# Shaping a minibinder for a STAS/SEC14 domain protein

The target is a STAS/SEC14 domain-containing protein from Cytophagales, and the sequence here may represent one domain of it. The binder is a helical miniprotein of 64 residues.

Target sequence: MKKFTLHADKYLEAIYDERLNLVELYWKEATKEMTEAEYRMIVTDIVDLMNRKYQEGVWSSPNWLLDNRDFRFVMSPKLQEWQAKYVFTKTTKTVTQKCAVVMSADFITQFTIEQTFEEHQFTHFRTKYFTDLQQANEWLQE

Starting binder: SEREELREELEEIIEEAKENGFEDEAEEFSKAFEELFDLFGNDGGIDFIYKFLKYIAKKLEELK

Predicted complex (target, then binder):
């Protein structure tokens, strides 16, 4: 079973692990300097790719690992609304999907992440927060 | 007035945190509030700042 690179730059390494049916997002500290336009572009590219593969019948509806330990981008309320509409509309499936979030060390960044899930949470994601990557991975394999 | 109300709410949370021995967290909450307020407090984001206050109040309760 293969791992596929979905995106790789100074902000993010995104991988699809076919064996686990898992999208893994490893955000980097350079995100402190990331603009909203850059964030929007990255998210759009990943979500559109996953949705295309799903529609083609090649990949299933995946679980998600968000490694936000080094994530430093602070999302505005308006960007949170856009992301919720775009991501959840494009990823909405009939099967509940797990989303493991390894928490950002930056307090405000983590607040905005949690607000996005609370304010715009859709029933197809079961989201849990972790301080440890290993625990997140163990939960995703349960 | 809204600005003053937000700061009064913050101060109540900060005082409670200190009374319970969470001085480091109180400083973290205060620093985070000022940064968030600088980013969004002037663009019609007052509601967002109130949500942050609720968030730190929840975090304080989890510490107890």
């Amino acid at each position: 079973m293969k791992k596929f690179t979905l995106h790789a730059d100074k902000y993010l390494e995104a991988i699809y692990d076919e064996r686990l049916n898992l999208v893994e997002l490893y955000w980097k500290e350079a995100t402190k300097e990331m603009t909203e336009a850059e964030y929007r572009m990255i998210v759009t590219d990943i979500v559109d790719l996953m949705n295309r593969k799903y529609q083609e019948g090649v990949w299933s509806s995946p679980n998600w690992l968000l490694d936000n330990r080094d994530f430093r981008f602070v999302m505005s309320p308006k960007l949170q609304e856009w992301q919720a509409k775009y991501v959840f509309t494009k990823t909405t499936k009939t099967v509940t999907q797990k989303c493991a979030v390894v928490m950002s060390a930056d307090f405000i960044t983590q607040f905005t992440i949690e607000q996005t899930f609370e304010e715009h949470q859709f029933t197809h994601f079961r989201t849990k927060y972790f301080t440890d990557l290993q625990q997140a991975n163990e939960w995703l394999q349960e | 007035s809204e600005r003053e109300e937000l700061r009064e709410e913050l101060e109540e949370i900060i005082e409670e945190a200190k009374e319970n021995g969470f001085e480091d967290e109180a400083e973290e909450f205060s620093k985070a509030f000022e940064e968030l307020f600088d980013l969004f407090g002037n663009d019609g984001g007052i509601d967002f700042i109130y949500k942050f206050l609720k968030y730190i109040a929840k975090k304080l309760e989890e510490l107890k």

The target's site centers on a hydrophobic helical patch of Phe107, Ile108 and Phe111. Val74 and Pro77 extend this surface, while Glu114, Glu118 and Glu119 give it an acidic edge. The binder covers the site with its second and third helices. Residues numbered above 64 always belong to the target, and the others named here belong to the binder.

None of these binders has been made or tested, so all structures and binding outcomes are predictions. Each mutant is built from, and compared with, the current lead, meaning the best design up to that point.

## Helix 3 and the loop before it

What does I56W do in helix 3?

Result: Predicted binding is far weaker. Ile56 rests against the target's Phe107, and with tryptophan in its place the binder cannot be positioned reliably. The large indole may not fit, though there are no dependable contacts to confirm this.

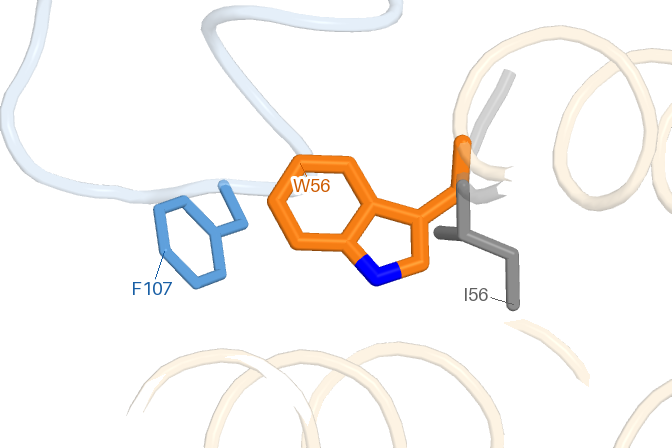
I56W beside target Phe107, with the old side chain in gray, the new one in orange and the target in blue. Dashes in these pictures mark polar contacts in a single prediction; the description keeps to bonds found in a majority of the models.

How does F48M, earlier in the same helix, fare?

Result: The substitution is predicted to be neutral and is not kept. Methionine touches the target's Pro77 and Phe111 just as phenylalanine does, suggesting that a flexible hydrophobic chain can stand in for the ring.

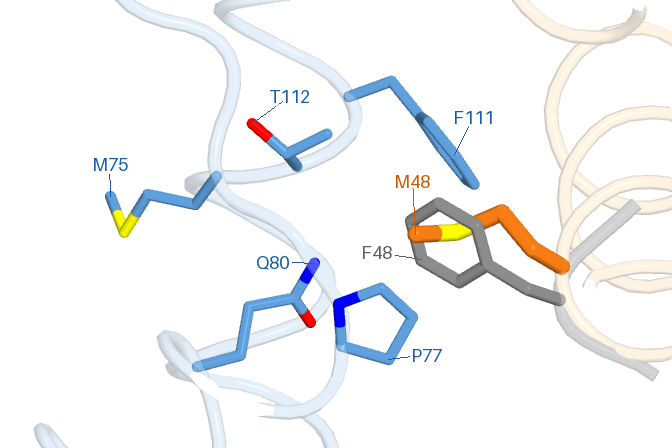
F48M among target Met75, Pro77, Gln80, Phe111 and Thr112.

What happens when G45N in the loop joins K58R in helix 3?

Result: Predicted binding is stronger, and this mutant becomes the current lead. Asn45 reaches the target's Pro77, where glycine has no steady contact. Lys58 only grazes Glu118, but arginine, with its broad charged tip, forms a salt bridge to it. The binder's Lys51 also gains contact with Gln115. Either substitution, or both, could account for the gain.

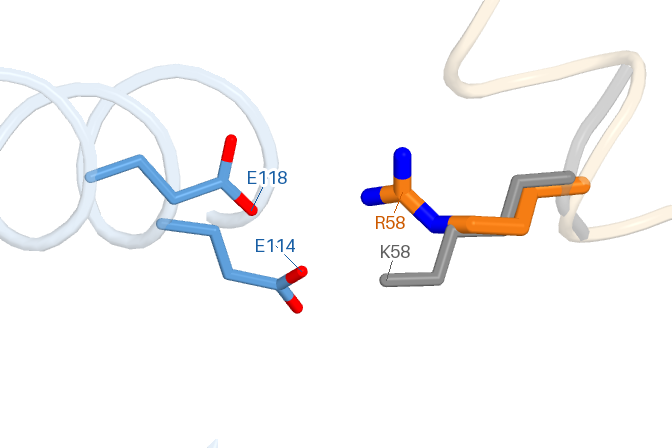
K58R near target Glu114 and Glu118.

What about a larger ring in helix 3, with Y55W?

Result: Predicted binding is about the same, so Tyr55 stays. Tryptophan preserves the contacts with the target's Phe107 and Phe111 and the hydrogen bond to Glu114, and it adds Gln110. Lost contacts at the binder's Asn45, Lys51 and Lys59 may offset that addition.

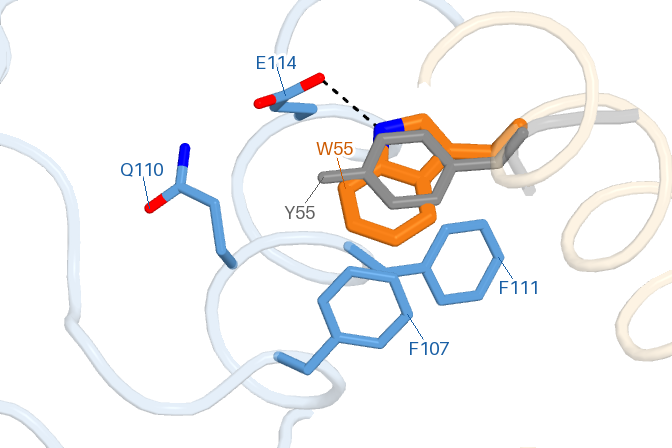
Y55W with target Phe107, Gln110, Phe111 and Glu114.

## Helix 2 along the hydrophobic patch

Does L39E, which puts a charge in helix 2, make a difference?

Result: It is computed to be neutral and is left behind. Leu39 only brushes the target's Val74, and glutamate makes no lasting contact. Some packing shifts elsewhere, but the position itself appears peripheral.

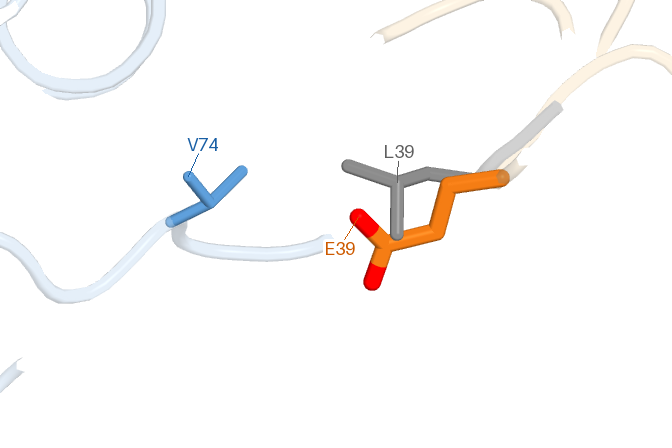
L39E near target Val74.

How do E35N in helix 2 and Y55F in helix 3 perform together?

Result: The mutant is a poorer predicted binder and is dropped. Glu35 lies against the target's Ile108, which the shorter asparagine hardly reaches. Phe55 retains the aromatic packing but lacks the hydroxyl that bonds to Glu114. Both losses are plausible causes.

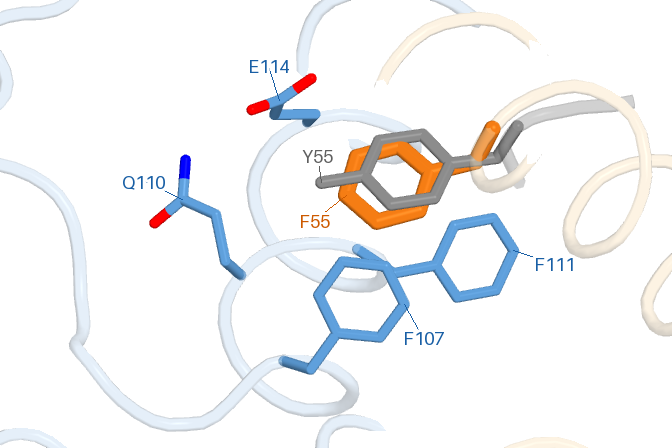
Y55F with target Phe107, Gln110, Phe111 and Glu114.

What comes of L36F in helix 2?

Result: The substitution is predicted to be beneficial and enters the current lead. Leu36 contacts only Phe111 in the preceding lead, whereas phenylalanine spans the target's Ile108 and Phe111. The binder's Phe52 also gains Ile108, although some other contacts fall away. The broader side chain probably covers the hydrophobic patch more fully.

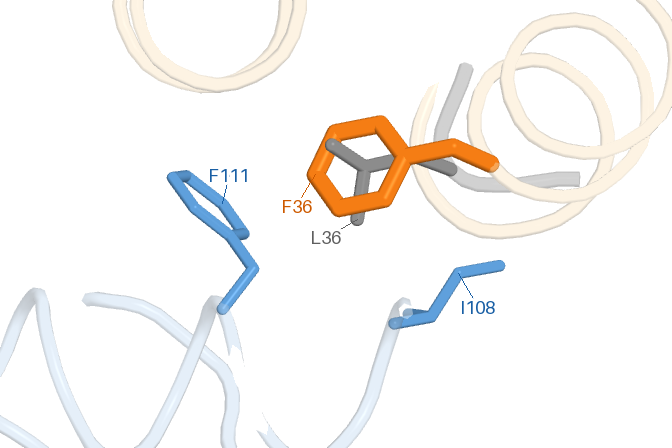
L36F beside target Ile108 and Phe111.

## The aromatic center and its edges

What is the effect of R58Y in helix 3?

Result: Predicted binding is essentially unchanged, and Arg58 is retained. Arginine forms salt bridges with the target's Glu114 and Glu118, while tyrosine finds no steady partner. These bridges may contribute little, as is common for charge pairs exposed to water.

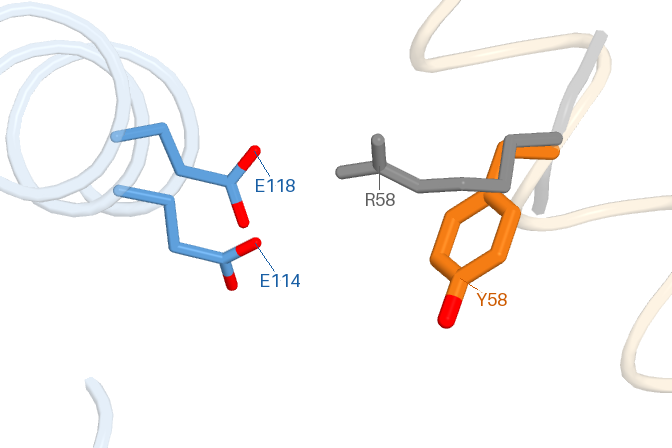
R58Y near target Glu114 and Glu118.

How does helix 3 respond to F52N with K59R?

Result: The pair is computed to be highly unfavorable and is discarded. In the current lead, Phe52 sits against the target's Phe107, Ile108 and Phe111, and Lys59 touches Phe107. The mutant has no trustworthy bound arrangement. A small polar residue in the hydrophobic center is the likelier cause, but its effect is not isolated.

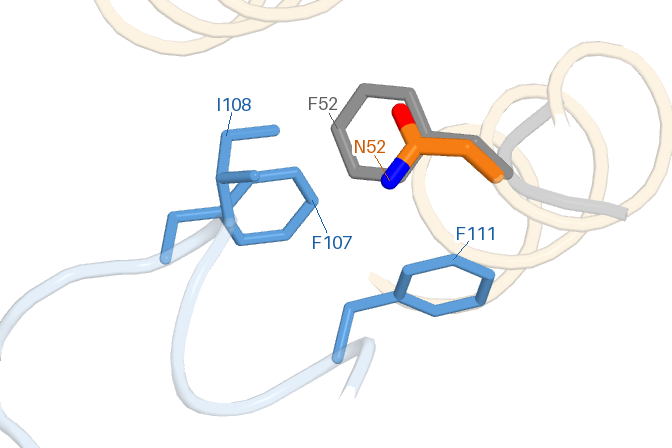
F52N with target Phe107, Ile108 and Phe111.

What do E35D and F40G do in helix 2?

Result: Predicted binding is much weaker, so neither is kept. Glycine gives up the contacts that Phe40 makes with the target's Val74 and Ser76, and the shortened Asp35 only skims Ile108. Glycine can also destabilize a helix, so lost packing and a looser backbone may both contribute.

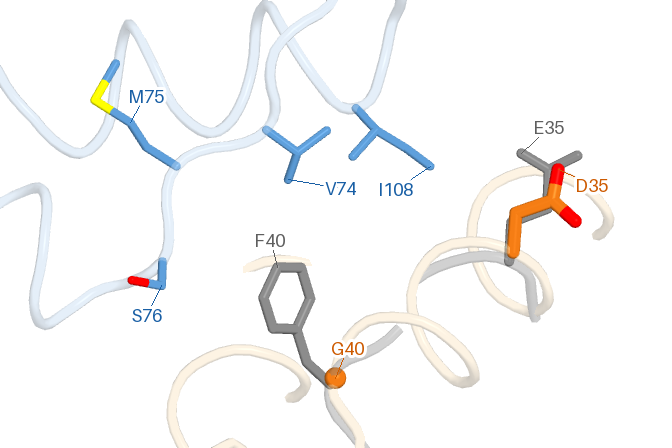
F40G and E35D with target Val74, Met75, Ser76 and Ile108.

What if F52W and Y55F change neighboring rings in helix 3?

Result: This is a far poorer predicted binder, and the current lead stands. Both original rings contact the target's Phe107 and Phe111, but the mutant's placement is too uncertain to assign contacts. Tryptophan may crowd the center, and Phe55 cannot supply the hydrogen bond to Glu114.

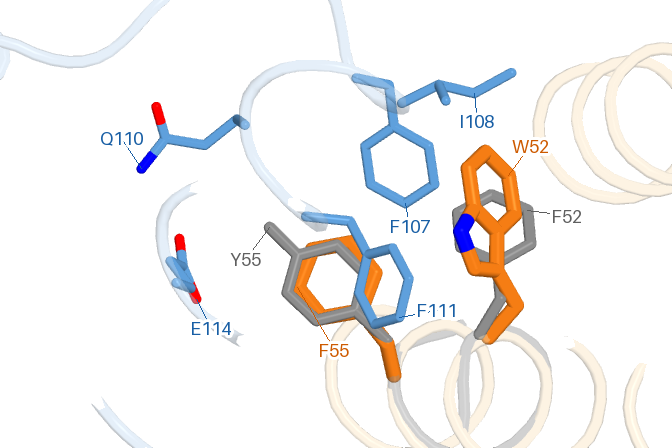
F52W and Y55F laid onto the earlier design's pose, with target Phe107, Ile108, Phe111 and Glu114.

How does Y50R, also in helix 3, compare?

Result: The change is predicted to be neutral and is not adopted. Neither tyrosine nor arginine engages the target steadily here, which probably explains why such different chemistry is tolerated.

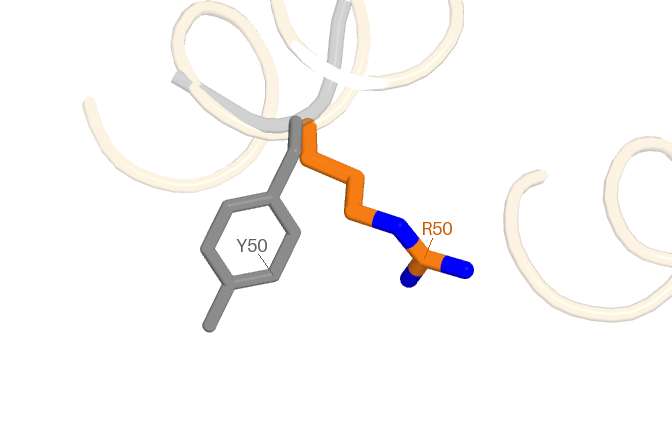
Y50R, with no target residue close enough to be drawn.

What follows from Y55M on its own?

Result: Predicted binding is far weaker, and Tyr55 remains. Methionine still reaches the target's Phe107 and Phe111, but loses both the packing against Glu114 and the hydrogen bond to it. The binder's Arg58 also loses its bridge to that glutamate. Since tryptophan is tolerated, position 55 seems to need a large ring bearing a hydrogen bond donor.

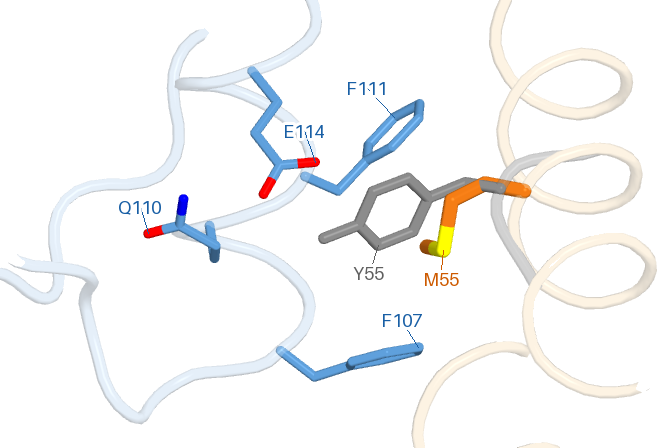
Y55M with target Phe107, Gln110, Phe111 and Glu114.

What happens when F52Y and Y55F move a hydroxyl from one ring to the other?

Result: The exchange is predicted to be strongly deleterious and is rejected. Both rings keep their target neighbors, but the hydrogen bond from position 55 to Glu114 disappears. Tyr52 also brings a polar group toward Phe107, Ile108 and Phe111, where burying it could be costly. The share of each substitution is unknown.

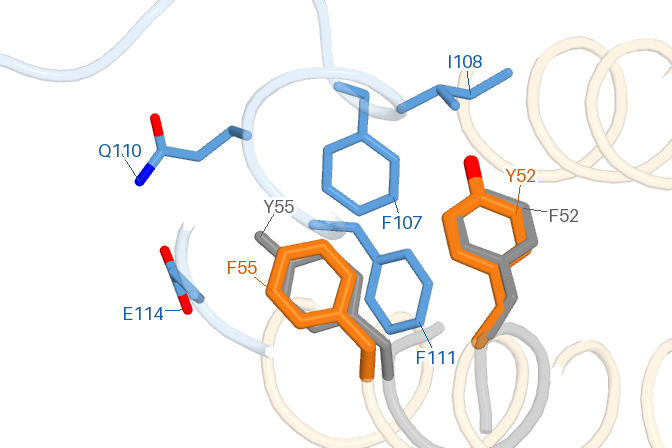
F52Y and Y55F with target Phe107, Ile108, Phe111 and Glu114.

## Around the target's Phe107 and Pro77

What does A32N do in helix 2?

Result: It is computed to be favorable and is carried forward. Alanine and asparagine both lie against the target's Phe107. The larger side chain might fit the ring's edge more closely, but the contacts do not explain the gain.

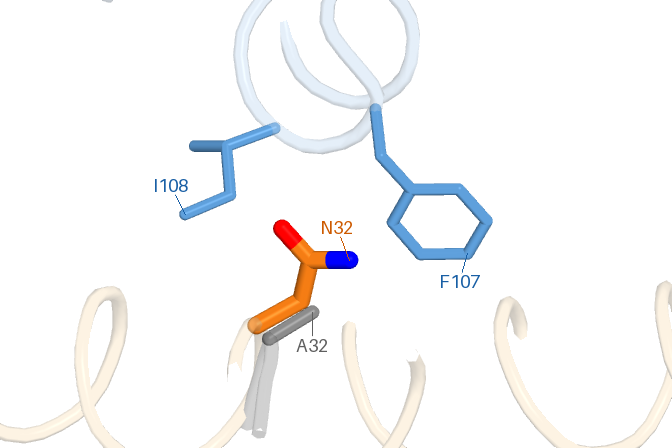
A32N beside target Phe107 and Ile108.

How does E35L in helix 2 fare alongside Y55H in helix 3?

Result: Predicted binding is weaker, and the pair is set aside. Despite being hydrophobic, Leu35 makes less contact with the target's Ile108 than glutamate does. His55 keeps Phe107 and Phe111 but loses Glu114, perhaps because its donor cannot reach far enough. The salt bridge from the binder's Arg58 to Glu118 also goes.

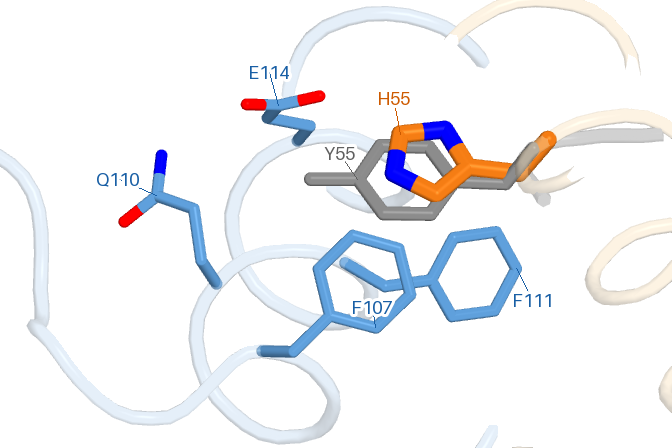
Y55H with target Phe107, Gln110, Phe111 and Glu114.

What about F29R in helix 2 with G44E in the loop?

Result: The mutant is a better predicted binder and takes over as the current lead. Arg29 preserves phenylalanine's contact with the target's Phe107, possibly adding a cation–π interaction. Position 44 has no steady target contact before or after, and the binder's Glu35 loses Ile108. The contacts give no clear explanation, and neither substitution can be credited alone.

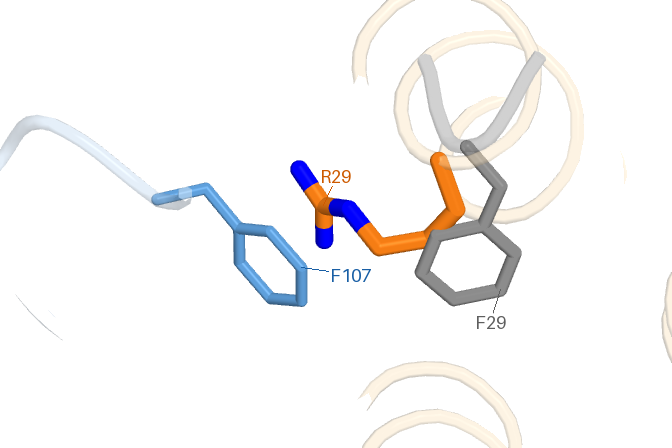
F29R beside target Phe107.

How do N32I and F36A act together in helix 2?

Result: They are computed to be very unfavorable and are not retained. Ile32 still meets the target's Phe107, but Ala36 loses Phe111 and scarcely reaches Ile108. Among other shifts, the binder's Lys59 loses a salt bridge to Glu114. A gap left by the ring would fit the earlier gain from L36F, though Ile32 may contribute too.

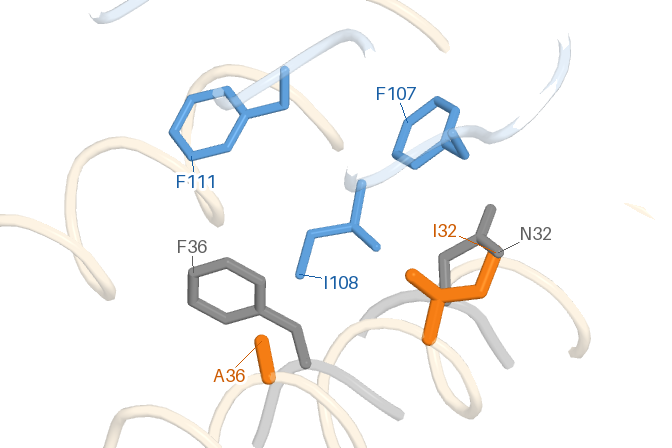
N32I and F36A with target Phe107, Ile108 and Phe111.

What is the outcome of N45Y in the loop with F48W in helix 3?

Result: The combination is predicted to be deleterious, leaving the current lead in place. Tyr45 reaches the target's Pro77, which Asn45 no longer touches steadily. Trp48 keeps Pro77 and Phe111, adds Met75, Ser76 and Thr112, and loses Gln115. The wider contact does not explain the decline, although the bulkier rings may fit with some strain.

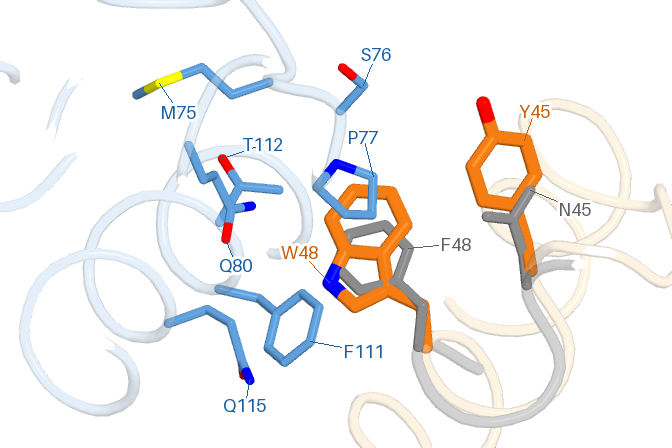
N45Y and F48W with target Met75, Ser76, Pro77, Phe111, Thr112 and Gln115.

## The whole interface

The best design overall carries F29R, A32N, L36F, G44E, G45N and K58R. Its predicted binding is far stronger than that of the starting binder, and its interface is modelled with confidence.

Final binder: SEREELREELEEIIEEAKENGFEDEAEERSKNFEEFFDLFGNDENIDFIYKFLKYIARKLEELK

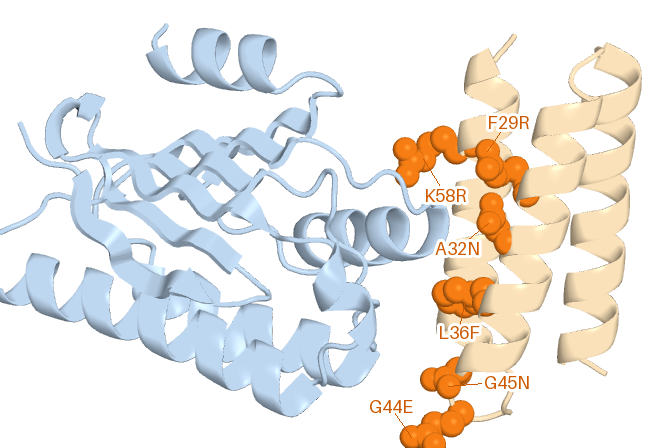
The final complex, with the target in pale blue, the binder in pale orange and the side chains that differ from the start as orange spheres.

The predictions favor a binder that covers the target's Phe107, Ile108 and Phe111 with aromatic rings: phenylalanine at binder positions 36 and 52, and tyrosine or tryptophan at 55, where the side chain also donates a hydrogen bond to Glu114. Around this center, they favor isoleucine over tryptophan at 56, accept phenylalanine or methionine at 48, and suggest keeping Phe40 against the target's Val74.

The rim can be polar. Asn32 is favored beside the target's Phe107, as is Arg29 when introduced with Glu44. The binder's Lys51, Arg58 and Lys59 pair with Glu119, Glu118 and Glu114 respectively, although Arg58 appears replaceable, as do the peripheral Leu39 and Tyr50.

The clearest things to avoid are tryptophan at 56 and a side chain at 55 that cannot bond to Glu114. Paired substitutions also argue, less directly, against a larger or more polar residue at 52, stripping the rings from 36 or 40, and adding bulk at 45 and 48 together.